Side-chain changes in a nanobody directed at Mediator subunit 11

Target, Mediator of RNA polymerase II transcription subunit 11 from Heteroscleromorpha (possibly a single domain): MSSTGVERIEKLQKIEQEIGMLLSHAADAIGELSKPNPAQEMVEYKTKDFLKSLETIEQDLSEQIVYLSRVSTTHTHEGSNYGAEKDFELLQLQTALAKKRLNH

Starting binder, a 126-residue nanobody: QVQLVESGGGLVQAGDSLRLSCAASGRTFSDYAMAWFRQAPGKEREFVAAITSDGGGSYYADSVRGRFTISKDNAKNTVNLRMNSLKSEDTAIYYCAASLFESPDFIIRNPENLYWGQGTQVTVSS

Structure prediction before any mutation:
Amino acid sequence: MSSTGVERIEKLQKIEQEIGMLLSHAADAIGELSKPNPAQEMVEYKTKDFLKSLETIEQDLSEQIVYLSRVSTTHTHEGSNYGAEKDFELLQLQTALAKKRLNH
Amino acid sequence: QVQLVESGGGLVQAGDSLRLSCAASGRTFSDYAMAWFRQAPGKEREFVAAITSDGGGSYYADSVRGRFTISKDNAKNTVNLRMNSLKSEDTAIYYCAASLFESPDFIIRNPENLYWGQGTQVTVSS
């Protein structure tokens, strides 16, 4: 397995562990709510922890989606293409790039 | 990414008071909940006290409740543990810890997810 493949697996394993932690935070919040006399302050802290964990997962997962988009784009680019409408493909790409450069 | 340095340990007599301090360096100290743990010789590390990131809530192990007070000064990037009515059973290395998560249940159950200081020795002679 390549060093890049090992890095991808390690990052995905970290996200898996973060999801396990998210579930643990949710269980803690539900457990407090299930008590006969739930402490509102504890529910609030456990909910805050759940939301922090969710934010961490969103950030780490978004990084992997961006990486996969870049790898997919680079590997699907380019080939000599006999008989293909190269001019049309180039125009579409130039239009997408111009939109990105002008996009606010 | 936070670095923690404890101070204030030493040798005291039973019944005395002692104040431990933990200085934090690094970014966003105000985002961390802080805790103190201790480890007596031959025993596992145990929870002592925790304080929420904003300083609004504090939590104590049953063995120290009423005797120890945790406080947090976000302006000075420090957390303190004031220990009153010390007993020989309080003899241990005291560790400062930082957590991104607030609940004491998480802090107690997940020591591998915390940032740790080096510890300071507290010895209580009878």

The site was a helical surface of the target, where Met21, His25, Met42 and Tyr45 lay among the basic Lys46, Lys48 and Lys52 and the acidic Asp28 and Asp49. The binder met it mainly through CDR3, with help from CDR2. Residues are numbered sequentially along each chain, not by an antibody scheme. Nothing was assayed, and all structures and effects on binding were computed predictions.

Swapped into the starting design, the CDR3 change L100F boosted predicted binding. Leu100 had hydrogen-bonded to target Lys52 through its backbone. Phe100 kept that bond and also rested against the lysine, whose long aliphatic stem probably suited a flat ring. This design became the running best.

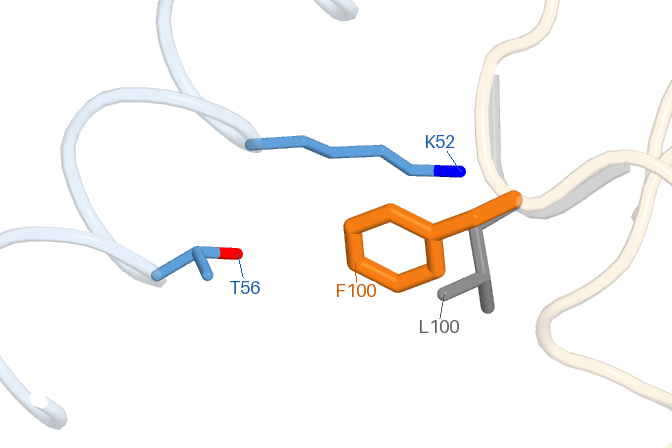
L100F beside target Lys52 and Thr56, with the old side chain gray, the new one orange and target residues blue. Only one of the repeated predictions is pictured each time, with dashes for its possible hydrogen bonds; the text follows the consensus of the predictions, so the two can differ.

F101G pushed predicted binding sharply downward. In CDR3, Phe101 had lain against target Met21, His25, Asp49, Lys52 and Ser53, whereas the glycine variant could not be placed reliably. Removing the ring presumably emptied this patch and loosened the loop.

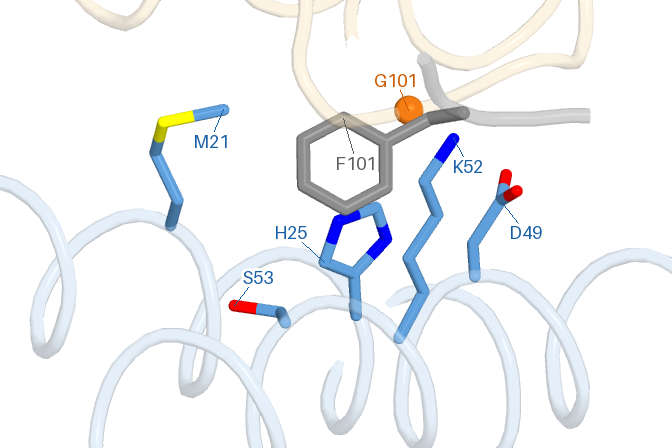
F101G with target Met21, His25, Asp49, Lys52 and Ser53.

F101L made modelled binding much weaker, again leaving no dependable pose. Leucine is hydrophobic but smaller and not flat, which suggested that the patch needed the size and shape of the ring. Phe101 stayed.

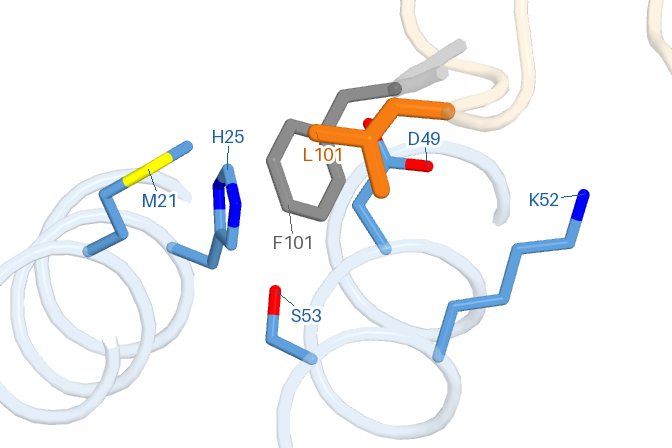
F101L with target Met21, His25, Asp49, Lys52 and Ser53.

Within CDR3, the D105N change decreased the binder's predicted affinity. Asp105 had leaned on target Lys46 and formed a salt bridge with it, while Asn105 only grazed it. Because the two side chains are similar in size, the lost charge was the likely cause, and the aspartate was retained.

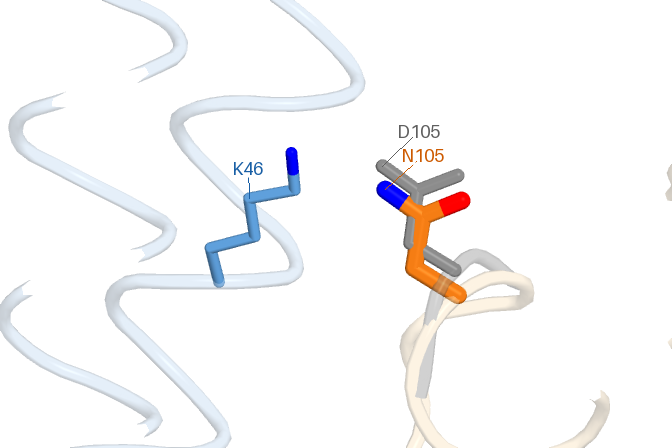
D105N beside target Lys46.

For S103A, the prediction was that binding improved. Both residues bonded to target Asp49 through the CDR3 backbone, but Ala103 also nestled against target Lys46, a contact Ser103 lacked in the running best. The hydroxyl seemed dispensable, and a methyl group may have better suited the lysine's stem. The change was carried forward.

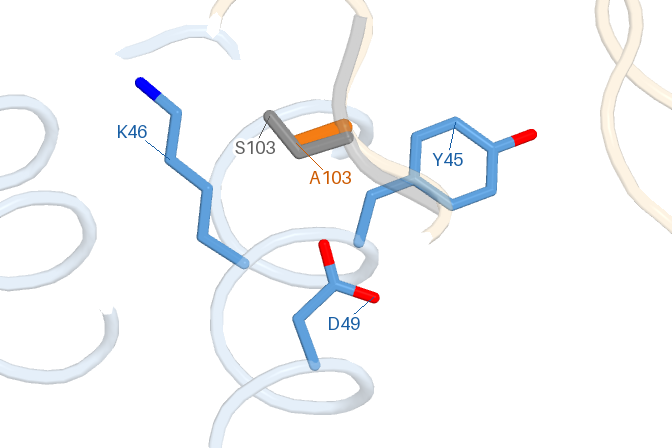
S103A among target Tyr45, Lys46 and Asp49.

Swapped into the running best, E102H severely impaired computed binding. Glu102 in CDR3 had packed against target Tyr45 and Lys48 and formed salt bridges with Lys48 and Lys52. His102 still touched both lysines and added a hydrogen bond to target Asp49, but the salt bridges vanished, as did the contact of binder Phe101 with Lys52. A largely neutral ring apparently could not replace the acid, and the change was dropped.

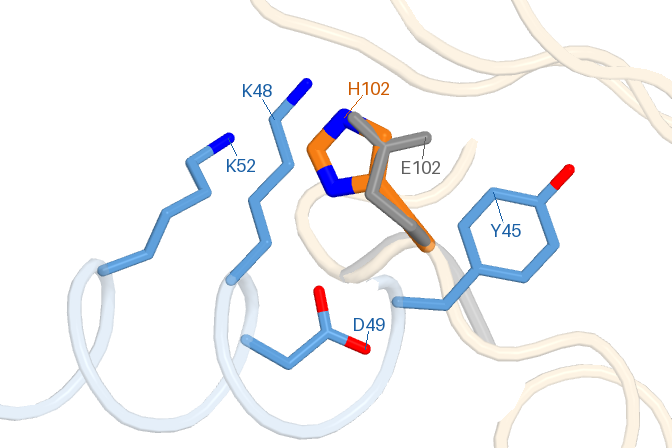
E102H among target Tyr45, Lys48, Asp49 and Lys52.

F106Y left predicted binding essentially where it was. Either ring at this CDR3 position covered target Met21 and His25, and the hydroxyl found no partner. Nearby, contact with target Tyr45 passed from binder Glu102 to Pro104. The running best kept Phe106.

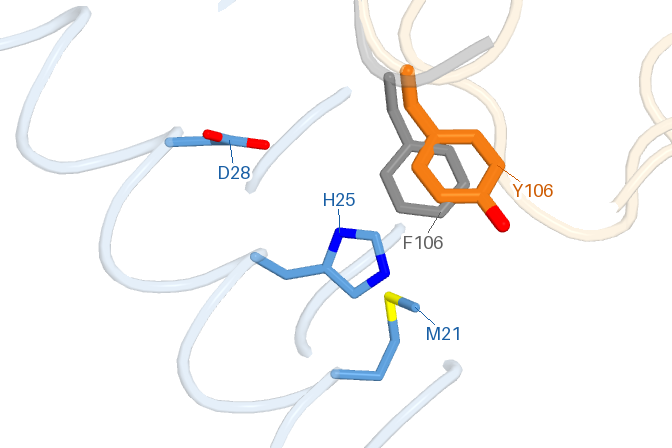
F106Y with target Met21, His25 and Asp28.

E102W made expected binding far weaker and was discarded. The variant had no trustworthy pose to inspect, but tryptophan removed the charge that had paired with target Lys48 and Lys52, and its bulk may also have been hard to accommodate.

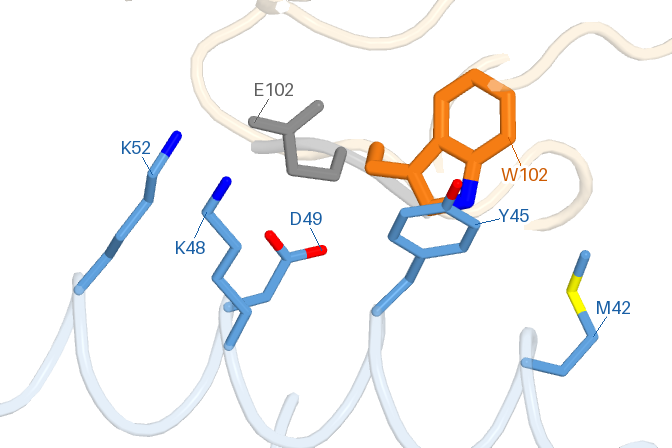
E102W laid onto the earlier pose, with target Met42, Tyr45, Lys48, Asp49 and Lys52.

Within CDR3, the R109N change greatly decreased predicted affinity. Arg109 had formed a salt bridge with target Asp28, and with the short, neutral asparagine no convincing complex emerged. Lost charge or lost length could have been responsible. Arg109 stayed.

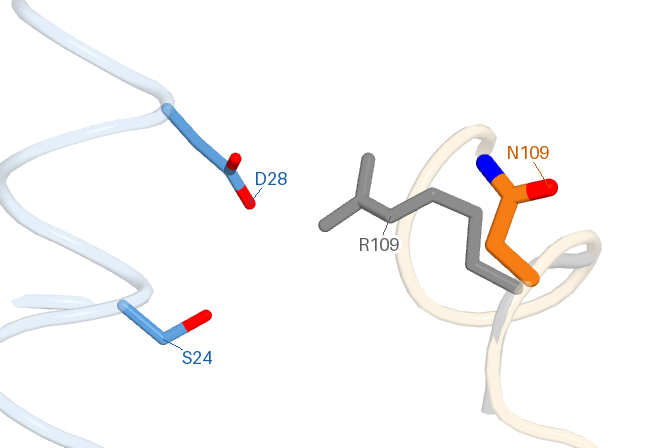
R109N laid onto the earlier pose, with target Ser24 and Asp28.

For F100Y, the prediction was that binding held about steady. Tyr100 reproduced the backbone bond and packing of Phe100 at target Lys52, so the added hydroxyl appeared to offer nothing. Phe100 was kept.

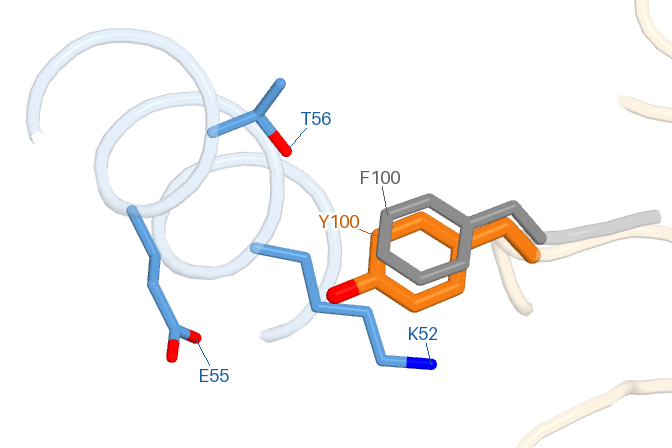
F100Y beside target Lys52, Glu55 and Thr56.

Swapped into the running best, the CDR3 pair R109K/E112Q scarcely altered modelled binding and was not adopted. Lys109 lost the salt bridge to target Asp28, and position 112 made no lasting target contact before or after. The bridge thus looked dispensable. A long, positive side chain at 109 may have been what asparagine lacked, although compensation by E112Q could not be excluded.

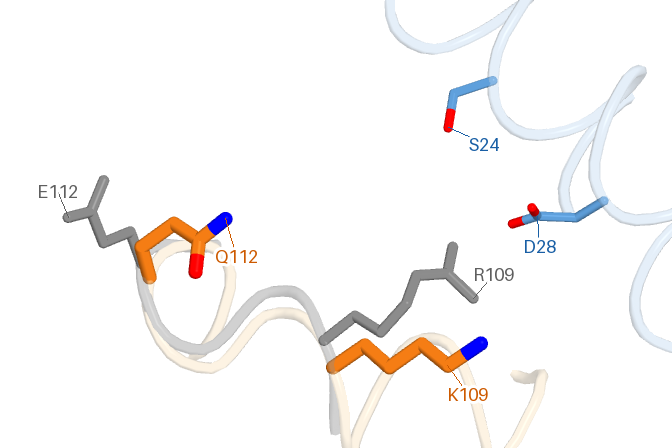
R109K/E112Q with target Ser24 and Asp28.

G56I pushed predicted binding steeply downward. Gly56 in CDR2 had only brushed target Tyr45; Ile56 held no stable contact, and the binder shifted on the target. So faint a contact did not explain the loss, but the loop may have needed the small size or backbone freedom of glycine, which was retained.

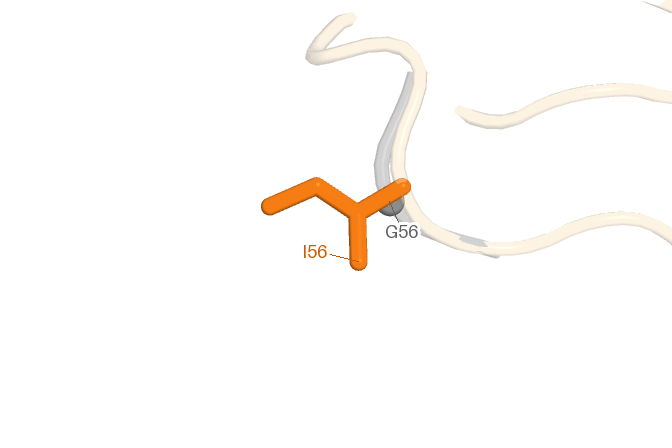
G56I with the old binder laid onto the new pose and no target residue near enough to draw.

D105N, now tried alongside Ala103, made computed binding much weaker. Asn105 traded the salt bridge with target Lys46 for a hydrogen bond to target Asp28, and binder Ala103 also lost its hold on Lys46. The neutral bond seemed a poor substitute for the charge pair, and this step left the running best unchanged.

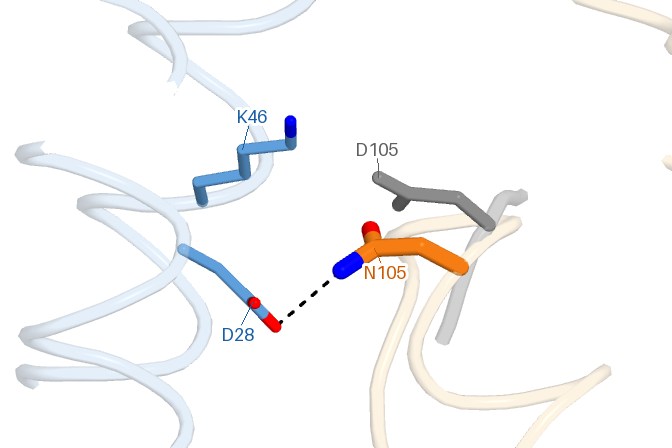
D105N with target Asp28 and Lys46.

Within the binder, F100W/A103V greatly decreased predicted affinity. Trp100 kept the earlier contacts and added hydrogen bonds to target Thr56 and the backbone of Lys52. Val103 extended its packing to target Met42 and Tyr45, while binder Pro104 lost Met42. The richer contacts did not account for the outcome. Valine may have crowded the proline, but neither change was tested alone, and both were dropped.

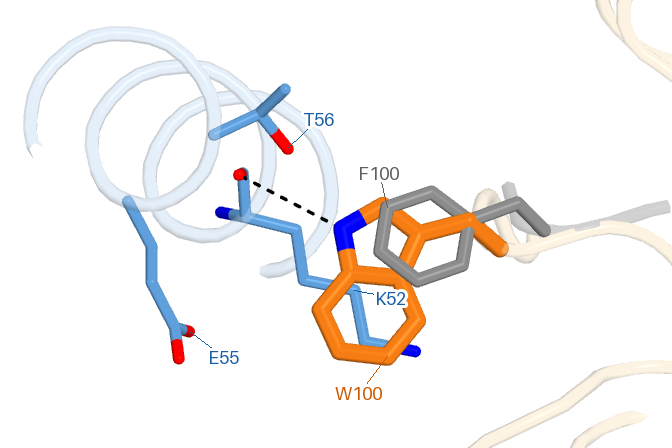
F100W beside target Lys52, Glu55 and Thr56.

For D105E, the prediction was that binding deteriorated badly, with no reliable pose. Glutamate kept the charge that had engaged target Lys46 but added a methylene group. Together with the asparagine results, this implied that both charge and reach mattered, and Asp105 stayed.

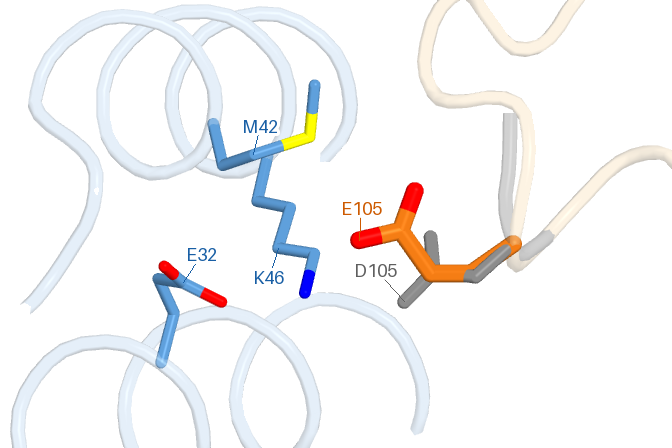
D105E laid onto the earlier pose, with target Glu32, Met42 and Lys46.

Swapped into the running best, S53D/E112Q boosted predicted binding. Binder Ser53 in CDR2 had hardly reached target Lys48, whereas Asp53 formed salt bridges with both Lys48 and Lys52, and binder Glu102 gave up its bridge to Lys52. Position 112 again had no lasting target contact. An extra acid beside the lysines was the more visible explanation, but the two changes were not separated. Both were kept.

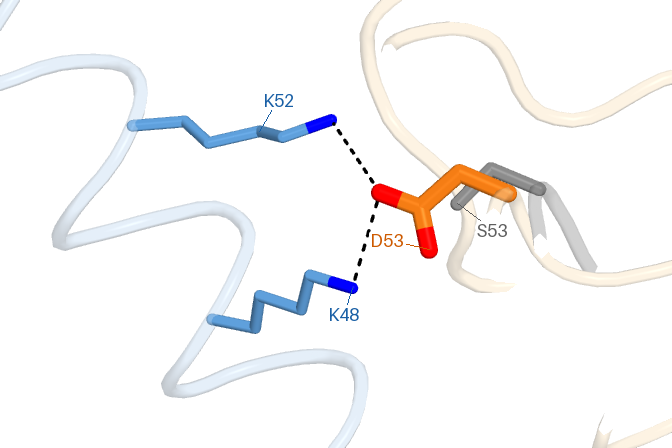
S53D beside target Lys48 and Lys52.

The best design overall carried S53D/L100F/S103A/E112Q. It was predicted to bind far better than the start, with moderate confidence in the modelled interface.

Its sequence: QVQLVESGGGLVQAGDSLRLSCAASGRTFSDYAMAWFRQAPGKEREFVAAITDDGGGSYYADSVRGRFTISKDNAKNTVNLRMNSLKSEDTAIYYCAASFFEAPDFIIRNPQNLYWGQGTQVTVSS

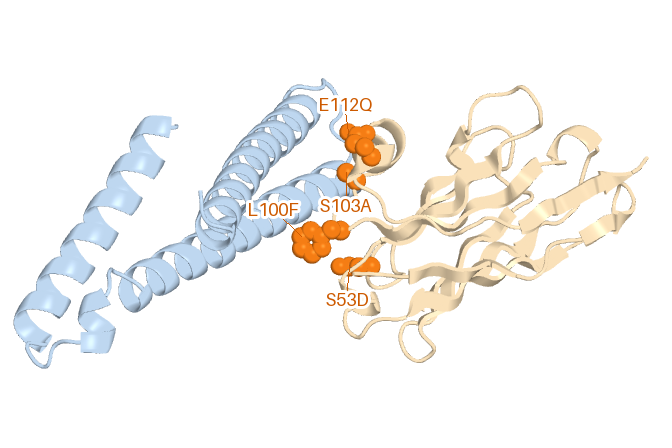
The whole final complex, with the target pale blue, the binder pale orange and side chains that differ from the start as orange spheres.

The predictions favored a binder that met this target's lysines with acids and covered the neighboring surface with aromatic rings. The binder's acids were Glu102 at target Lys48, Asp105 at Lys46 and, with less certain credit, Asp53 at Lys48 and Lys52. Its rings were Phe101 on the patch around target Met21, His25 and Asp49, and phenylalanine or tyrosine at both 100 and 106, against Lys52 and Met21/His25 respectively. Alanine at binder position 103, glycine at 56 and probably a long, positive residue at 109 were also preferred. The predictions argued against shrinking Phe101, neutralizing Glu102, Asp105 or Arg109, lengthening Asp105, adding bulk at 56, or enlarging 100 and 103 together.